# Substitutions in a minibinder against a cyclic nucleotide-binding protein

The target is a cyclic nucleotide-binding protein from Betaproteobacteria.

Target sequence: MSRLVTALLAGCFAAASAQAGALVDLSAEASRLAANDMVRASVFSEVSGNNPAELARRVNADIAEALKLIRAKAGVTVKSGNQSTYPVYGPAQKIDGWRMRSELLIESKDLGAVSELLGKLQQMRLAVGAVNQLPSPETRRQVEDETTREAIRAFQSRAAVVGEQLGKTWKIKQLNIQQGGGMPVPMMRASRGVMLAADAAPAPLEAGESLLTTNISGQIELAD

Starting binder sequence: SLMEKFRELAEARGVPIESVEQEFQDAYNHYANGLISEDEAIAEVRDMLEDWANRNATINFDD

Here is the predicted structure of the unmutated complex.
Amino acid sequence: MSRLVTALLAGCFAAASAQAGALVDLSAEASRLAANDMVRASVFSEVSGNNPAELARRVNADIAEALKLIRAKAGVTVKSGNQSTYPVYGPAQKIDGWRMRSELLIESKDLGAVSELLGKLQQMRLAVGAVNQLPSPETRRQVEDETTREAIRAFQSRAAVVGEQLGKTWKIKQLNIQQGGGMPVPMMRASRGVMLAADAAPAPLEAGESLLTTNISGQIELAD
Amino acid sequence: SLMEKFRELAEARGVPIESVEQEFQDAYNHYANGLISEDEAIAEVRDMLEDWANRNATINFDD
């Protein structure tokens, strides 16, 4: 009589053991100032005319010459910037020519070297666009390591408050870490003079600080 | 092609291509105009992609 009872117990109790504890989404952030110990300057050649192929040859010649000068300067790096061609409209909204622009981005920790280089480039028919200060990759990484530590600590503190108020223990299931800030800061004196002028003598550059922020979002699991 | 190489570098690092299309185009344009080499264009894009990927991370904790 006992053999039939065993078959009925097997089907009743599978589901309860699969259920996870309650999940809570939390976020925290931390910020620190980082020194703007690097300069990023844009320089460009811009020409106008009626023949796009001729404009391309002129712009590319200017940029190729600029690259030779920039690459000869120790402690300076160069990156590609935008290159574009757009129409110029005359009366009655008819195309009255073309304008072509090509840009280089110059980066260095040596502010004096950049100022000297920009002066020489302007003498070569290149224009100076934006001149910005920002944290170098090394400084940004150091400060972001600290803001990440602080943001994780803040996340854990918020999780502890939730656990305490609900009478639960907690553990982290997932973290998403996003690091931002450090947008290039316009050079205040460069904005007033150097960026607007065809002046051969570059103005002195000044450094500042940028706010770097680490944002953490994540999920905790509550348990008894 | 060079653009395919750029896309492969982005995919390998988990970088959404739509977030970096302009940087791809800028490097490609300078390469296509003979201003930088293919290797220089790849290096520029790789450095940009590594920076992007380092600034966005997800950590899963397995129990």

All structures and binding outcomes described here are computed predictions, not experimental measurements.

## 1. F61K and D63S

After the binder substitutions F61K and D63S, predicted binding is reduced. In the parent, the best design so far, F61 lies against target I172, K173 and L175 and pairs with the K173 backbone, while D63 forms a salt bridge with target K171. The variant cannot be placed reliably. Lost aromatic packing or a lysine among target lysines could be responsible, but neither substitution is isolated. The starting design remains the parent.

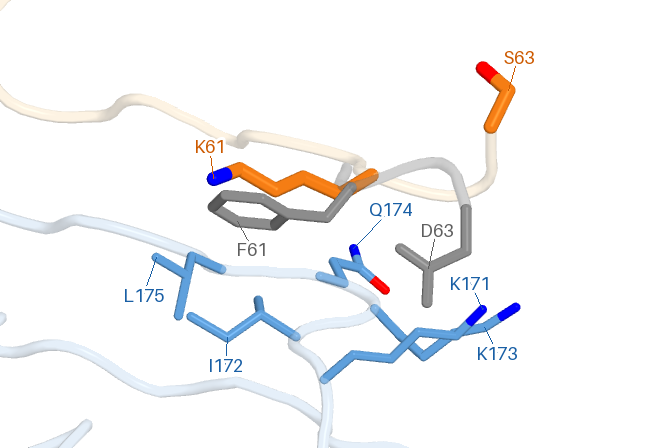
Binder F61K and D63S, with old side chains in gray, new ones in orange and target K171 to L175 in blue. Each close-up shows one of several predicted models, with close polar atoms joined by dashes; only those that persist from model to model count as bonds in the text.

## 2. E44Y

For this binder, E44Y is predicted to hinder binding. E44, in the third helix, rests against target K79 and hydrogen-bonds to target S80, including its backbone. Tyrosine keeps only the K79 contact, suggesting that the carboxylate's hydrogen bonds matter. Elsewhere, binder D26 and H30 gain hydrogen bonds to target Q83, and binder N33 loses its bond to target N60. E44 is retained.

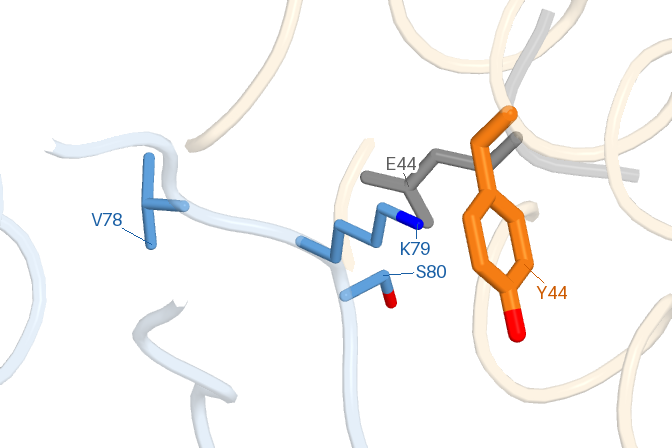
Binder E44Y with target V78, K79 and S80.

## 3. L35Y and I36P

The variant carrying L35Y and I36P is predicted to bind far worse. In the parent, loop residue L35 nestles against N60, I63 and A64 of a target helix, while I36 only grazes target R71 and S80. No dependable bound arrangement emerges for the variant. Tyrosine may be too large for the patch, or proline may distort the loop. Neither is kept.

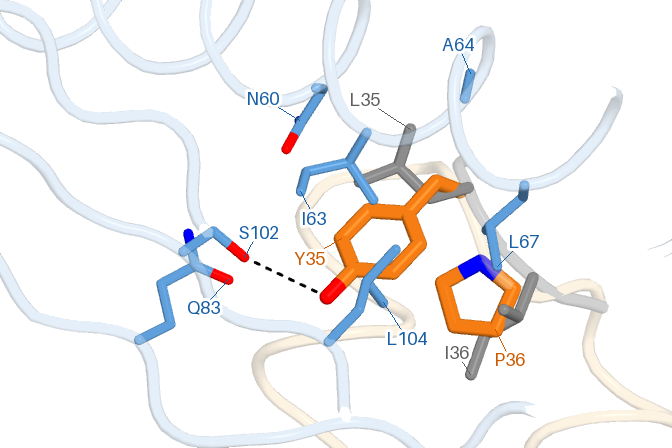
Binder L35Y and I36P with target residues including N60, I63, A64 and L67.

## 4. A57S

A57S moves predicted binding in neither direction. Both alanine and serine at this position of the binder strand form a backbone hydrogen bond with target I177. That bond needs no side-chain atoms, which probably explains the tolerance. The parent is unchanged.

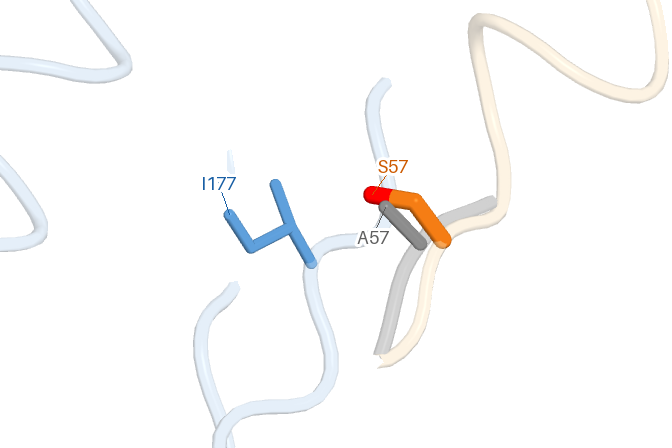
Binder A57S beside target I177.

## 5. N33H and N60S

The binder is changed by N33H and N60S, and modelled binding is impaired. H33, in the second helix, still touches target N60 but exchanges the hydrogen bond there for bonding and packing with target Q83. On the binder strand, S60 loses asparagine's hydrogen bond to target Q174, and neighboring F61 loses contact with target L175. Either site could account for the decline, and both substitutions are dropped.

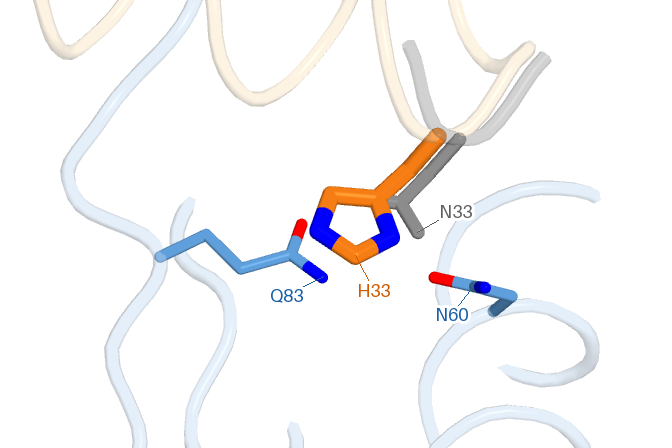
Binder N33H with target N60 and Q83.

## 6. T58V

Predicted binding after T58V is essentially unchanged. Binder T58 contacts target Q174 and hydrogen-bonds to N176. Valine, similar in shape but lacking the hydroxyl, lies against both, so the hydrogen bond appears dispensable. The parent keeps T58.

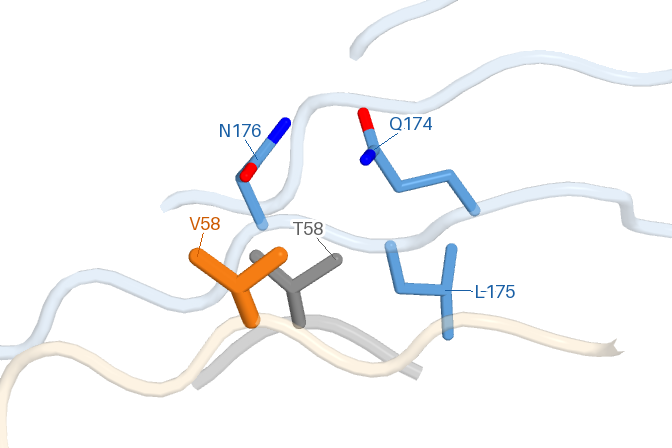
Binder T58V with target Q174, L175 and N176.

## 7. E44H and N56T

Together, E44H and N56T are predicted to hinder binding severely. In the parent, E44 engages target K79 and S80, whereas N56 only brushes target I177 and Q178. The variant's position on the target is uncertain. Losing the carboxylate is a plausible cause given E44Y, although N56T may contribute. Neither is carried forward.

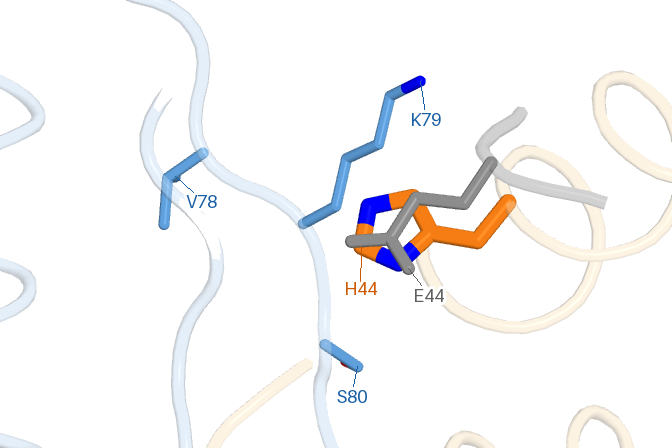
Binder E44H with target V78, K79 and S80.

## 8. T58W

The T58W variant is expected to bind much as the parent does. Like valine, tryptophan contacts target Q174 and N176 without threonine's hydrogen bond. This side of the binder strand seems to have room for a large ring but to offer little reward for it. T58 stays.

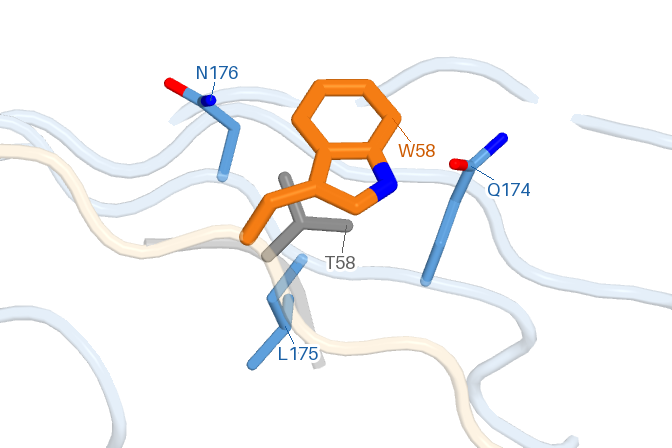
Binder T58W with target Q174, L175 and N176.

## 9. D51T

With D51T, computed binding stays about level. Neither residue at this third-helix position makes a persistent target contact. Elsewhere, binder D26 loses its packing against target N82 and binder D63 its salt bridge with target K171, at no evident cost. The substitution is not adopted.

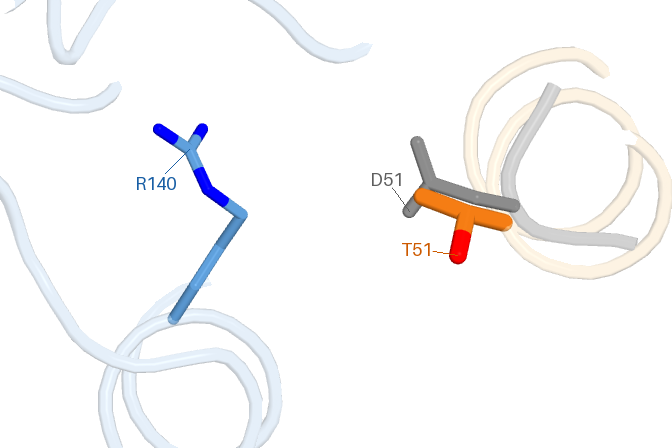
Binder D51T with target R140.

## 10. L35A and E44W

Changing the binder by L35A and E44W brings a large predicted impairment, and the complex cannot be modelled with confidence. Alanine is probably too short to cover target I63 and A64 as leucine does, and tryptophan cannot reproduce a carboxylate's hydrogen bonds to target S80. Their separate costs are unknown, and the parent stands.

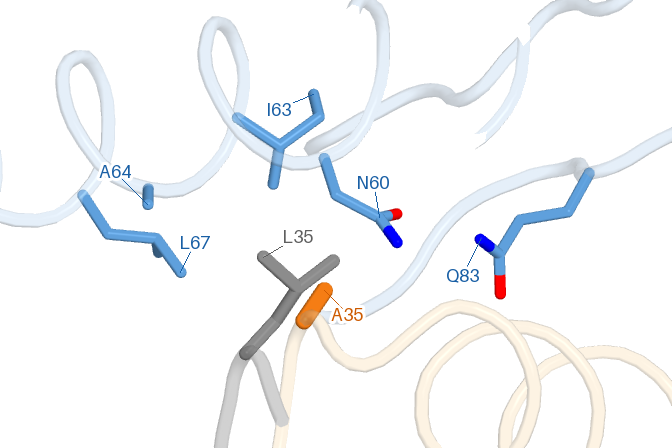
Binder L35A with target N60, I63, A64, L67 and Q83.

## 11. D26Y

Binding after D26Y is predicted to be about the same. Binder D26, in the second helix, lies over target G81 and N82 and hydrogen-bonds to N82. Tyrosine covers the same residues without that bond, which suggests that the bond contributes little or that the ring compensates. The parent is retained.

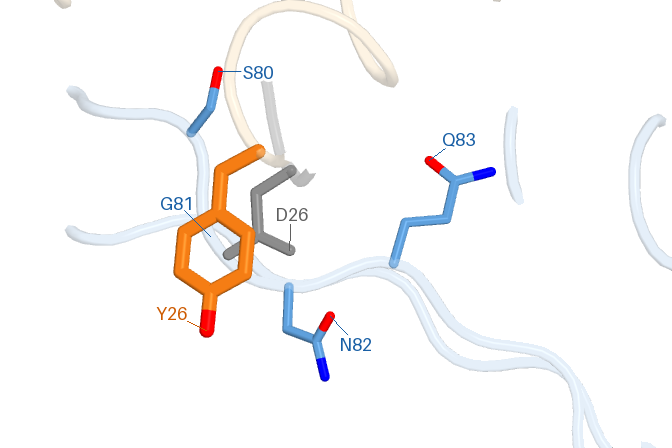
Binder D26Y with target S80, G81, N82 and Q83.

## 12. N54Y

For this binder, N54Y is predicted to help binding. N54, near the end of the third helix, scarcely reaches target Q179. Tyrosine extends to a target helix, lying against R141 and hydrogen-bonding to D145. An aromatic ring suits the long arginine side chain and a hydroxyl suits a carboxylate, which likely explains the gain. Binder D26 meanwhile loses its packing against target N82. This variant becomes the parent.

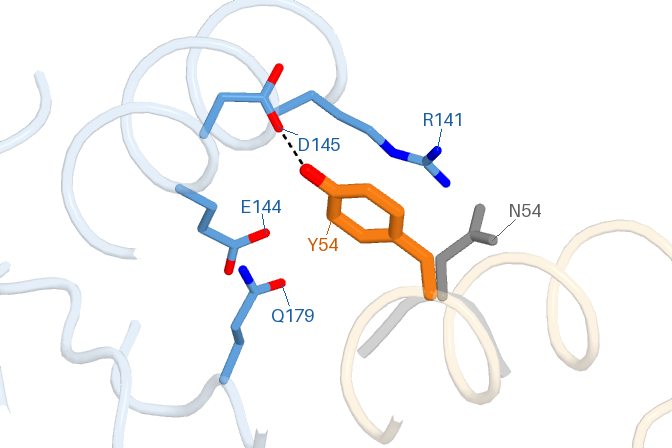
Binder N54Y with target R141, E144, D145 and Q179.

## 13. F24V and N33S

The variant with F24V and N33S is predicted to bind better. Binder position 24 has no lasting target contact before or after. S33 gives up asparagine's contacts with target N60 and hydrogen-bonds to target Q83, which binder N29 now also touches. Binder D26 loses its hydrogen bond to target N82.

H33 also bonds to target Q83 in variant 5, which fares worse, so that bond alone does not explain the result. The smaller serine may fit better, or V24 may act through the binder's fold. Both substitutions enter the parent.

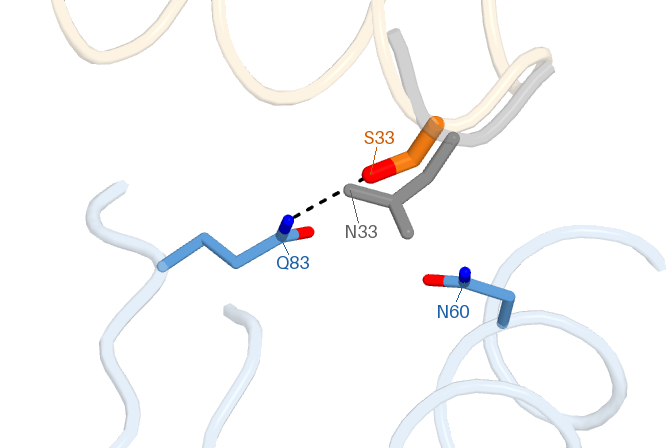
Binder N33S with target N60 and Q83.

## 14. D51E

D51E produces no clear shift in predicted binding. Binder D51 makes only glancing contact with target R141, whereas the longer glutamate forms salt bridges with target R140 and R141. Surface ion pairs often yield little once lost hydration and flexibility are counted, which may apply here. D51 is kept.

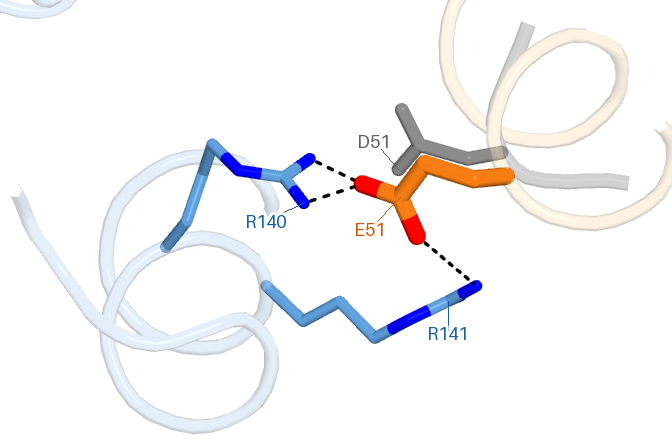
Binder D51E with target R140 and R141.

## 15. N29D and D63Q

The binder is changed by N29D and D63Q, with no net effect on modelled binding. D29 preserves the contact with target Q83. At the binder's C-terminus, Q63 loses the salt bridges with target K171 and K173 but also removes a negative charge near target E221, so the effects may cancel. This tolerance points to F61K as the likelier cause of the decline in variant 1. The parent is unchanged.

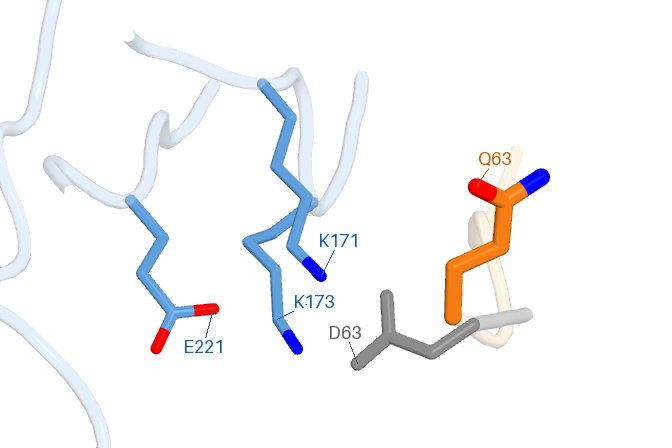
Binder D63Q with target K171, K173 and E221.

## 16. N29S and E40D

After N29S and E40D, predicted binding is essentially unaltered. Binder S29 still touches target Q83, and D40 maintains the salt bridge with target R71, so both shorter side chains appear adequate. Binder D63 loses its pairing with target K171. Neither substitution is adopted.

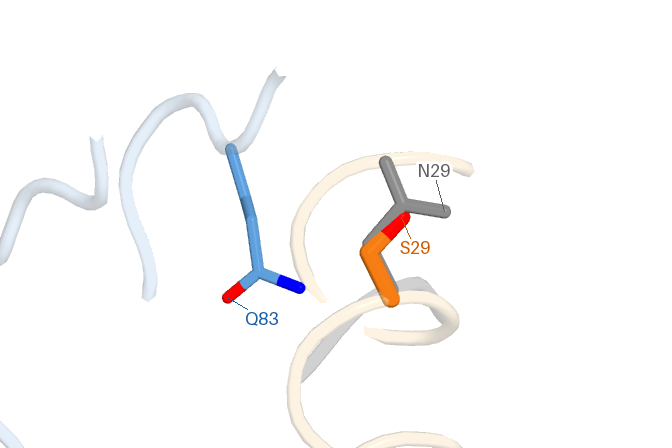
Binder N29S beside target Q83.

## 17. D26N and A57F

In combination, D26N and A57F are predicted to help binding. Binder N26 keeps the contact with target G81 and adds S80. F57 preserves the backbone hydrogen bond with target I177 and now also packs against that residue, while binder R55 gains contact with target R140. Nonpolar packing that neither alanine nor serine provides is a plausible explanation, but the contribution of D26N cannot be separated. Both are carried forward.

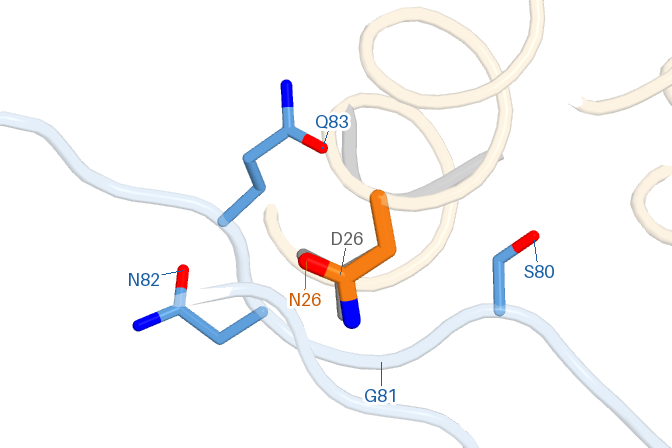
Binder D26N with target S80, G81, N82 and Q83.

## Final design and target preferences

The best design is variant 17, which combines F24V, D26N, N33S, N54Y and A57F. Its interface is modelled with confidence, and it is predicted to bind far better than the starting design.

Final binder sequence: SLMEKFRELAEARGVPIESVEQEVQNAYNHYASGLISEDEAIAEVRDMLEDWAYRNFTINFDD

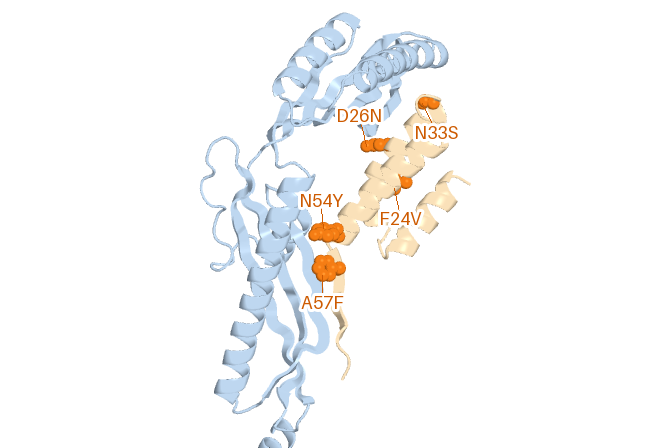
The final complex, with the target in pale blue, the binder in pale orange and side chains that differ from the start as orange spheres.

The predictions favor a binder whose residues 55 to 61 pair, backbone to backbone, with the target strand from Q179 to K173. Phenylalanines at binder positions 57 and 61 add nonpolar packing against target I177, I172 and L175. Just before this stretch, binder Y54 reaches target R141 and D145 and provides the only gain traced to a single substitution.

Elsewhere, the predictions favor glutamate at binder position 44 for hydrogen bonding to target S80, and leucine at 35 against target I63 and A64. Small, neutral polar residues at 26 and 33 appear to suit the target stretch from S80 to Q83, although each enters alongside another substitution. Binder H30 hydrogen-bonds to target S80 and S102 but is never varied, and either acidic residue at 40 pairs with target R71.

The changes to avoid are aromatic residues at binder position 44 and, on evidence from paired substitutions only, tyrosine or alanine at 35, proline at 36, lysine at 61, and N33H with N60S. Positions 29, 51, 58 and 63 accept some variation, and neither added salt bridges at 51 nor added bulk at 58 improves predicted binding.